Researcher: The starting design is an antibody Fv against small ribosomal subunit protein uS10 from Rhodopirellula baltica.

The target sequence is: MSTGPSEVIRIRMEAYDHAVLDQSARDIVDTVKATASIVHGPIPLPTRIERYTVLSSPFVNKKARQQYEIRTHKRLVDIVQASAKTIEALNKLSLPAGVDIKIKASAR

The starting design is: VH: QVQLVQSGAEVKKPGASVKVSCKAFGYTFTSYYMHWVRQAPGQGLEWVGWIDPKNGGTKYAQKFQGRVTMTRDTSISTAYMELSRLRSDDTAVYYCARAYDDSRGYLFGVWGQGTMVTVSS VL: DIQMTQSPSSVSASVGDRVTIACRASQDILDYLNWYQQRPGKAPQLLIYAASNLASGVPSRFSGSGSGTDFTLTINSLQPEDFATYYCQQGFIISATFGGGTKLEIK

A model of the two together, with the target as the first chain:
């Protein structure tokens, strides 16, 4: 099993909890380094913020409104010419709930 | 002789939980990841997740995050999968599958006989 | 998030025929593509791993090829026991995804 010489594996990671996200990103980077593959990142990407208003009282007025936001934190990790050992190690890595991961391999 | 033997069929109501067992024979239980794969009647295969029986670490498909829990008991070489808040579309045969070798995580080399879980009102 | 598309969904063939089944990944998965055979009422069995390697005990009439996004399973000289459903499966990173299956039926 082998990877092509021009291939980059891009891992895009998202979570509501930035501490969990950063630990997961560290685990991935450490795994790649421990298997002697080249890694770039983790790179923080812009946080997505979604805002909405919820009424806090049966008597509606401007002072009774509450605003909530949901923050989605993002990180990017690139692996250059990942070895089979790196891919196998990543496949055995346990990641916590709440971290959403997208992976793309491409020739770059 | 490497073999995986699963618990018997289950009938559950929506909202309940089910726990399926998978007992391993003929190999060192802690040396290979255990996967779970399901198949709805007349449909294809869907990966649910894995457990590393050595340390209890798990990974679940995003679709099942928050509803599935995988555990194991190394003293009896048995893996478990529990699925909660069951829905009718969870009706399926649930297979345990051992990794083909200890170097590839997503290669399903040995399969249990399957456990039918039926969710109906 | 990697989708696997199999074609055809079913095929009718006779003993002795050559059959080719296609599998396409929605993104490059290198050679992390496996094939499984499932006989009616039975659990799946591993047939081919890493696109082209035969699993232990699999007859040489089975072969696999491809890399990247396009893969094929070929069965030369079909035998009666080969009438089953075949699934491709990616195992690239972090998850596994199966194709929808190809049912091979006796003509």
């Amino acid at each position: 099993m082998s990877t092509g010489p021009s291939e980059v594996i891009r891992i895009r990671m998202e979570a509501y909890d930035h501490a969990v996200l950063d630990q997961s990103a560290r685990d991935i980077v450490d795994t790649v380094k421990a298997t002697a593959s080249i890694v770039h990142g983790p790179i923080p990407l812009p946080t997505r913020i979604e805002r909405y208003t919820v009424l806090s009282s049966p008597f509606v007025n401007k002072k009774a409104r509450q605003q909530y936001e949901i923050r989605t934190h993002k990180r990017l990790v690139d692996i250059v010419q990942a070895s089979a050992k790196t891919i196998e190690a990543l496949n055995k890595l346990s990641l916590p709930a709440g971290v959403d991961i997208k992976i793309k391999a491409s020739a770059r | 002789q490497v073999q995986l033997v699963q618990s018997g069929a289950e009938v559950k109501k929506p909202g309940a939980s089910v726990k399926v067992s998978c007992k391993a024979f003929g190999y060192t239980f802690t040396s290979y990841y255990m996967h779970w794969v399901r198949q709805a009647p007349g449909q294809g295969l869907e990966w649910v997740g894995w457990i590393d029986p050595k340390n209890g670490g798990t990974k679940y498909a995003q679709k099942f995050q928050g509803r599935v829990t995988m555990t194991r008991d190394t003293s009896i070489s048995t893996a478990y999968m529990e699925l909660s808040r069951l829905r009718s579309d969870d009706t399926a045969v649930y297979y345990c599958a051992r990794a083909y070798d200890d170097s590839r995580g997503y290669l399903f080399g040995v399969w249990g006989q399957g456990t039918m879980v039926t969710v109906s009102s | 998030d990697i989708q696997m598309t199999q074609s055809p969904s079913s095929v009718s063939a006779s003993v002795g025929d050559r059959v080719t089944i296609a599998c396409r990944a929605s993104q490059d998965i290198l050679d992390y593509l496996n094939w499984y055979q499932q006989r009616p009422g039975k659990a799946p069995q591993l047939l081919i791993y890493a696109a082209s390697n035969l699993a232990s005990g699999v007859p040489s009439r089975f072969s696999g090829s491809g890399s990247g996004t396009d893969f094929t399973l070929t069965i030369n000289s079909l035998q009666p026991e080969d009438f089953a459903t075949y699934y491709c499966q990616q195992g690239f990173i972090i998850s596994a995804t199966f194709g929808g299956g190809t049912k091979l039926e006796i003509k």

How does it sit?

Modeller: Every structure and binding outcome here is computed, not measured. Numbering is sequential along each chain.

In CDR-L3, light-chain Phe92, Ile93 and Ile94 cover a hydrophobic patch formed by target Ile9, Ile87, Ile101, Ile103 and Ala105, while the loop's backbone hydrogen-bonds to target Asn91. Heavy-chain Tyr106 also rests on that asparagine. Nearby, heavy-chain Tyr33 and Trp50 meet target Lys92, and the heavy-chain Thr58 backbone bonds to target Ser94.

Researcher: What does light-chain Phe92Asn do?

Modeller: It is predicted to destabilize the complex greatly. The ring lies against target Ile9 and Ala105, and the mutant has no reliable pose. A small polar amide probably cannot cover that greasy surface. The starting design remains the incumbent, on which each mutant is built until one improves on it.

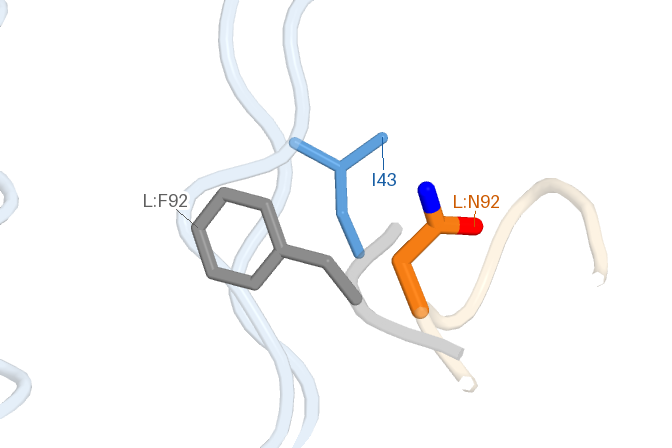
Light-chain Phe92Asn is shown with the old side chain gray, the new one orange and target Ile43 blue. In every panel, a dashed line is a polar contact in that particular model; the discussion ignores those that don't recur across predictions.

Researcher: And heavy-chain Tyr33Asp with light-chain Tyr32Leu?

Modeller: Strong destabilization is predicted. The heavy-chain tyrosine touches target Lys92 and bonds to its backbone, while the light-chain one covers target Ile87. Without them the Fv cannot be placed with confidence. Lost aromatic surface may explain this, though either mutation could be responsible.

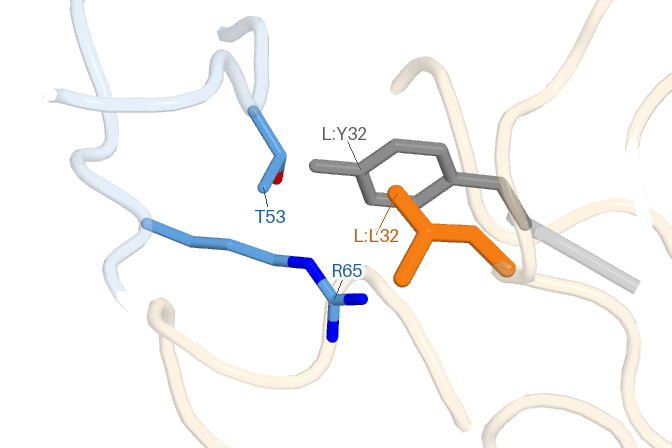
Light-chain Tyr32Leu is shown with target Thr53 and Arg65.

Researcher: What about heavy-chain Gly57Asn and Gly105Met?

Modeller: The pair is predicted to stabilize the complex and becomes the incumbent. Both glycines hardly reach the target. Now heavy-chain Asn57 meets target Ser94, and heavy-chain Met105 lies across target Asn91 and Lys92, its backbone bonding to target Glu88. Filling these gaps seems to outweigh lost contacts, including hydrogen bonds from heavy-chain Tyr33 and Gln62, but neither mutation can be credited alone.

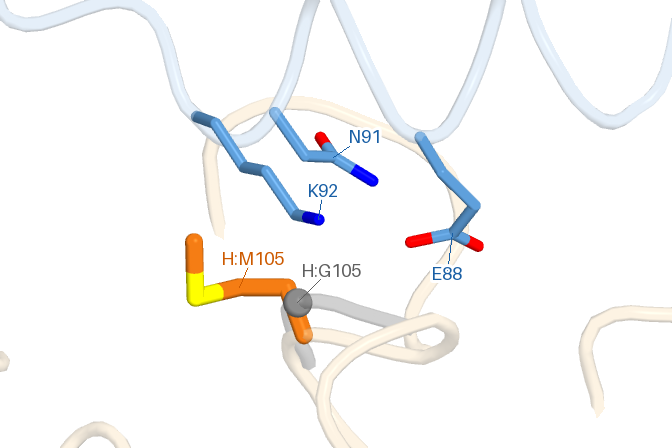
Heavy-chain Gly105Met is shown with target Glu88, Asn91 and Lys92.

Researcher: How does heavy-chain Tyr106His with light-chain Ile94Ser fare?

Modeller: This mutant is predicted to destabilize the complex severely. In the incumbent, the tyrosine leans on target Asn91 and the isoleucine on target Ile103. The smaller, more polar replacements give no dependable pose, plausibly because they bury less surface.

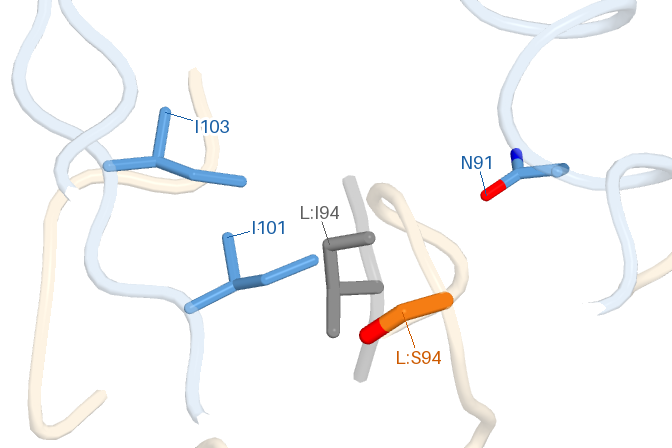
Light-chain Ile94Ser is shown with target Asn91, Ile101 and Ile103.

Researcher: And light-chain Leu30Ile with Phe92Tyr?

Modeller: The prediction is that they probably destabilize the complex. Light-chain residue 30 only grazes the target either way. The tyrosine keeps target Ile87 and hydrogen-bonds to target Glu7, but gives up Ile9 and Ala105. A polar bond may be poor payment for that hydrophobic packing.

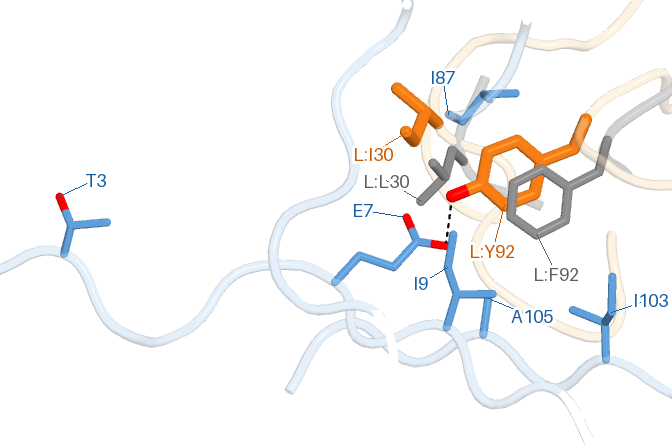
Light-chain Phe92Tyr and Leu30Ile are shown with target Glu7, Ile9, Ile87 and Ala105.

Researcher: What happens with heavy-chain Met105Pro?

Modeller: Predicted stability is about unchanged, so methionine stays. Proline still touches target Asn91 but loses Lys92 and the bond to Glu88. Its neighbours may compensate, since heavy-chain Tyr33 regains its hydrogen bond and heavy-chain Ser103 reaches target Glu88.

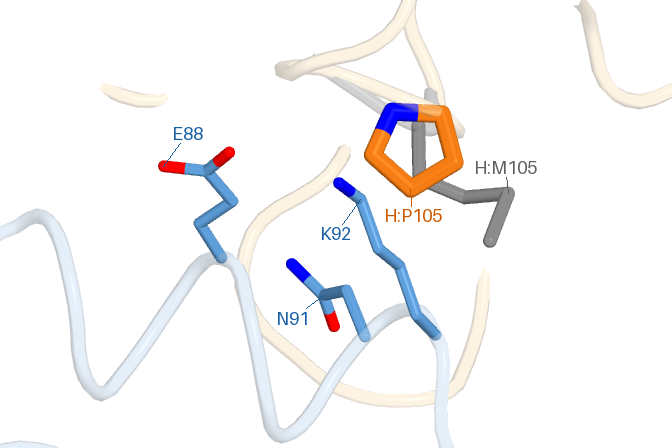
Heavy-chain Met105Pro is shown with target Glu88, Asn91 and Lys92.

Researcher: And heavy-chain Tyr33Trp with Ser103His?

Modeller: They are predicted neither to stabilize nor to destabilize the complex appreciably, and are not kept. Tryptophan settles on target Lys92 and histidine on target Glu88, where the old residues only brush past. Light-chain Asp1 also gains a salt bridge to target Lys102. The contacts do not explain the lack of benefit.

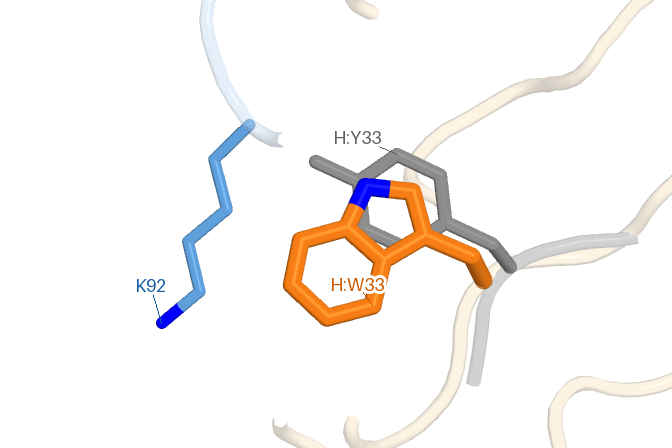
Heavy-chain Tyr33Trp is shown with target Lys92.

Researcher: What of heavy-chain Tyr106Met with light-chain Ile93Tyr?

Modeller: A large destabilization is predicted. The original tyrosine contacts target Asn91, and the isoleucine fits against target Leu90 and Ile103. No trustworthy pose emerges afterwards, perhaps from losing one ring, crowding in another, or both.

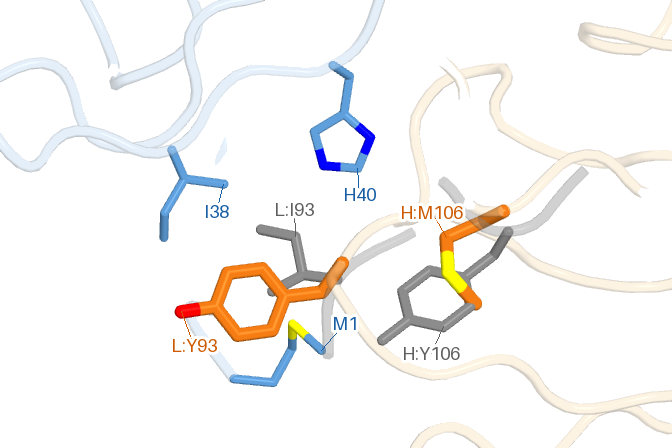
Light-chain Ile93Tyr and heavy-chain Tyr106Met are shown with target Met1, Ile38 and His40.

Researcher: And heavy-chain Asn55Asp with Arg104Asn?

Modeller: These are predicted to destabilize the complex sharply, leaving its arrangement uncertain. Heavy-chain Asn55 has no lasting contact and Arg104 only skims target Glu88, so contacts explain little. Both mutations make the binder more negative, which might be unwelcome near that glutamate.

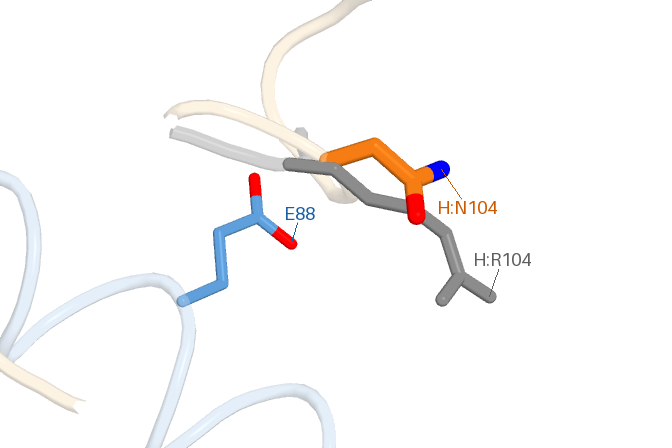
Heavy-chain Arg104Asn is shown with target Glu88.

Researcher: What does heavy-chain Asp102Lys do?

Modeller: It leaves predicted stability much as it is, and aspartate stays. Either residue bonds to target Lys92 through its own backbone, which may be why reversing the side chain's charge matters so little.

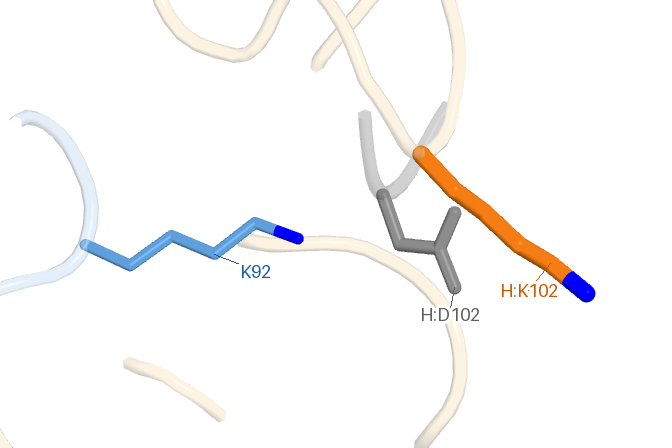
Heavy-chain Asp102Lys is shown with target Lys92.

Researcher: And light-chain Ile94Phe?

Modeller: This mutation is predicted to stabilize the complex greatly, giving a new incumbent. Where isoleucine packs only against target Ile103, phenylalanine reaches target Ile11, Leu90, Ile101 and Ile103, and keeps the backbone bond to Asn91. Light-chain Phe92 also gains target Ile103. The larger ring appears to fill a hydrophobic pocket between the target's helix and strands that isoleucine leaves partly empty.

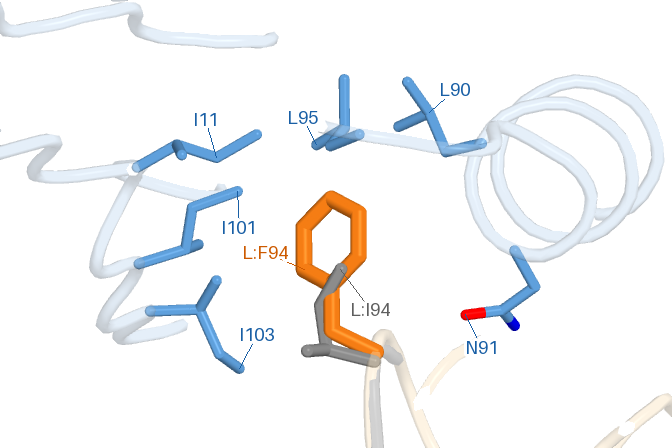
Light-chain Ile94Phe is shown with target Ile11, Leu90, Asn91, Ile101 and Ile103.

Researcher: How about heavy-chain Met105Lys with light-chain Leu30Ile?

Modeller: Together they are predicted to destabilize the complex heavily. Lysine bonds to the backbone of target Asn91 but loses methionine's contact with target Lys92, possibly through charge repulsion. Isoleucine keeps leucine's contact with target Glu7 and adds Thr3, Ile9 and Ala105. However, the pose shifts, and light-chain Ile93 and Phe94 lose target Leu90 and Ile11 respectively. Gains at the rim seem not to repay a loosened core.

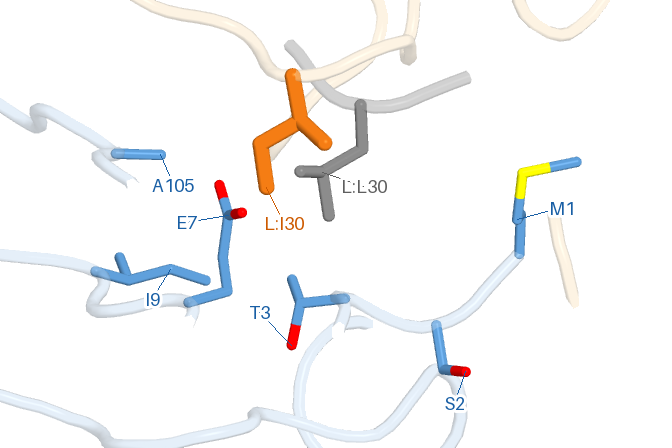
Light-chain Leu30Ile is shown with target Thr3, Glu7, Ile9 and Ala105.

Researcher: And light-chain Leu30Arg with Ala96Ser?

Modeller: Stabilization is predicted, and both join the incumbent. Arginine trades leucine's contact with target Glu7 for a hydrogen bond to the backbone of target Ala82, and light-chain Gln27 gains one to the backbone of target Ala105. Light-chain residue 96 has no steady contact before or after. Arginine's long polar reach may suit this rim, but an indirect effect of serine cannot be excluded.

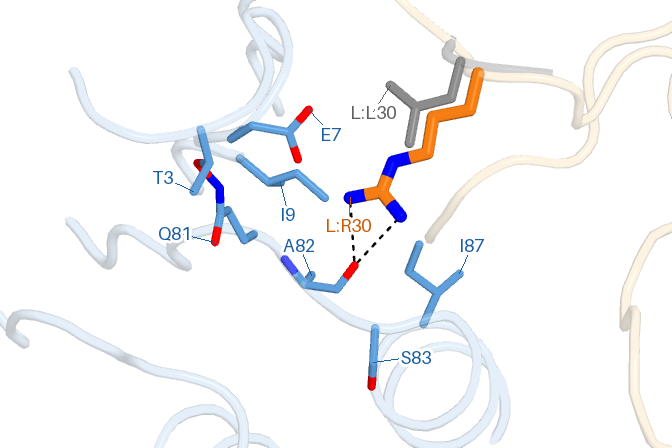
Light-chain Leu30Arg is shown with target Glu7, Gln81, Ala82 and Ser83.

Researcher: What about heavy-chain Met105Thr?

Modeller: The complex is predicted to be about as stable, so the incumbent stands. Threonine keeps target Asn91, loses Lys92, and bonds to Glu88 through both backbone and side chain. Elsewhere, heavy-chain Thr58 loses its bond to target Ser94 while CDR-L1 gains bonds to target Ser6, so the changes may cancel.

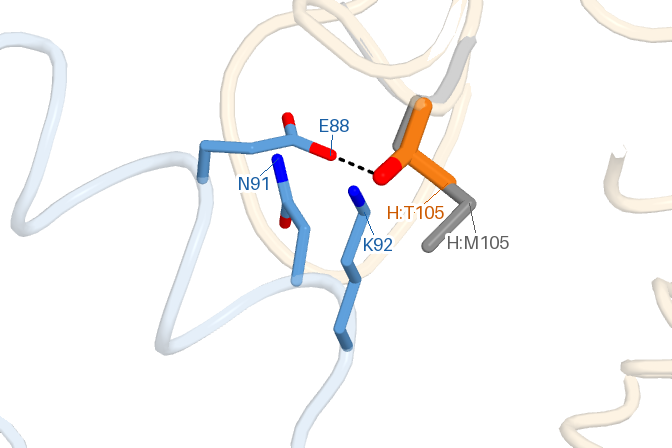
Heavy-chain Met105Thr is shown with target Glu88, Asn91 and Lys92.

Researcher: And heavy-chain Asp102Lys with light-chain Phe94Ser?

Modeller: The mutant is predicted to destabilize the complex greatly. Serine keeps the backbone bond to target Asn91 but loses all the ring's packing. Lysine makes a backbone bond to target Lys92, which aspartate now only grazes. Since that mutation alone is neutral in an earlier incumbent, the emptied pocket is the likelier cause.

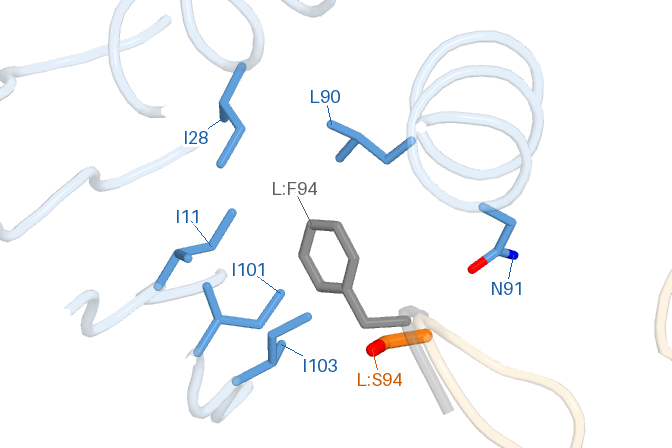
Light-chain Phe94Ser is shown with target Ile11, Leu90, Asn91, Ile101 and Ile103.

Researcher: What of heavy-chain Met105Pro with light-chain Phe92Val?

Modeller: Severe destabilization is predicted, with no convincing pose. In the incumbent, methionine covers target Asn91 and Lys92, and phenylalanine spans target Ile9, Ile87 and Ile103. Proline's earlier tolerance suggests that valine, although hydrophobic, is too short to replace the ring.

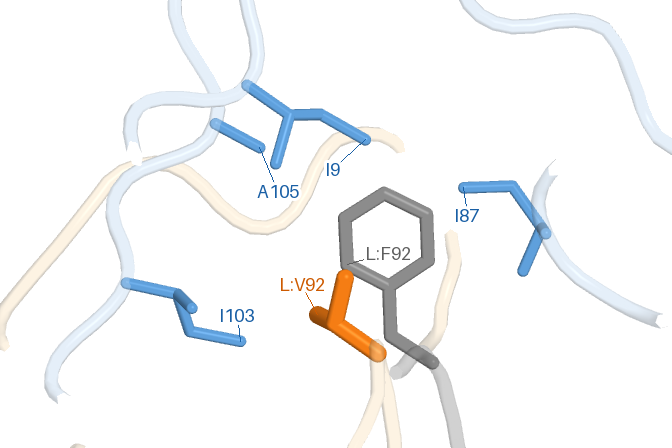
Light-chain Phe92Val is shown with target Ile9, Ile87, Ile103 and Ala105.

Researcher: And light-chain Ile93Tyr alone?

Modeller: It is predicted to destabilize the complex strongly. Tyrosine retains target Leu90 and Ile103 and adds Ile9 and Ile87, but light-chain Phe92 loses target Ile9 and Ile103. The bulkier residue apparently displaces its neighbour, and may also bury a hydroxyl unfavourably.

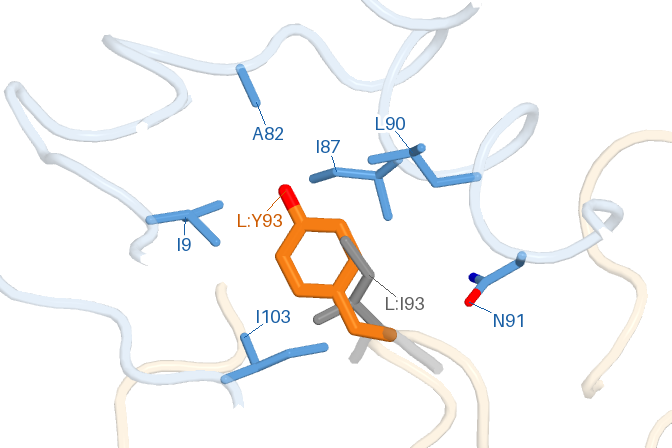
Light-chain Ile93Tyr is shown with target Ile9, Ile87, Leu90 and Ile103.

Researcher: Which design is best overall?

Modeller: The incumbent carrying heavy-chain Gly57Asn and Gly105Met with light-chain Leu30Arg, Ile94Phe and Ala96Ser. Its interface is confidently modelled, and its complex is predicted to be far more stable than the starting one.

Its sequence is: VH: QVQLVQSGAEVKKPGASVKVSCKAFGYTFTSYYMHWVRQAPGQGLEWVGWIDPKNGNTKYAQKFQGRVTMTRDTSISTAYMELSRLRSDDTAVYYCARAYDDSRMYLFGVWGQGTMVTVSS VL: DIQMTQSPSSVSASVGDRVTIACRASQDIRDYLNWYQQRPGKAPQLLIYAASNLASGVPSRFSGSGSGTDFTLTINSLQPEDFATYYCQQGFIFSSTFGGGTKLEIK

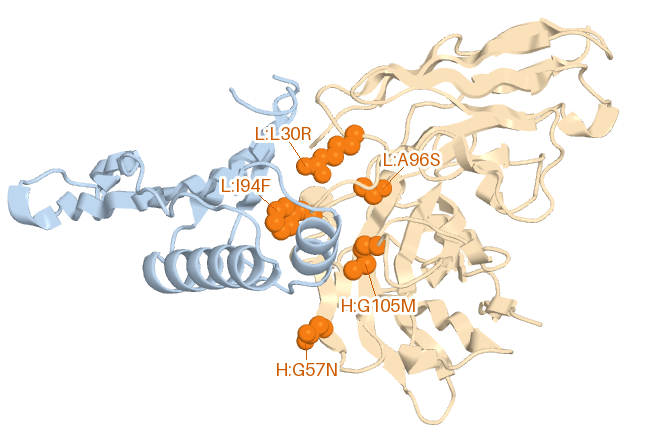
The final complex is shown with the target pale blue, the binder pale orange and the changed side chains as orange spheres.

Researcher: What does this target want from a binder?

Modeller: The predictions favour a hydrophobic CDR-L3 whose backbone bonds to target Asn91. That means phenylalanine at light-chain 94 to fill the pocket, phenylalanine at 92 to cover the adjoining patch, and a compact isoleucine between them.

Around this core, they favour light-chain Arg30 reaching the target's backbone and heavy-chain Asn57 against target Ser94, though each arrives with a partner mutation. Heavy-chain 105 accepts methionine, proline or threonine against target Asn91, and heavy-chain 102 tolerates either charge.

Paired mutants suggest keeping heavy-chain Tyr33, Asn55, Arg104 and Tyr106 and light-chain Tyr32, and avoiding lysine at heavy-chain 105. Above all, the predictions argue against small or polar residues at light-chain 92 and 94, tyrosine at light-chain 93, and extra contacts gained at the expense of the hydrophobic core.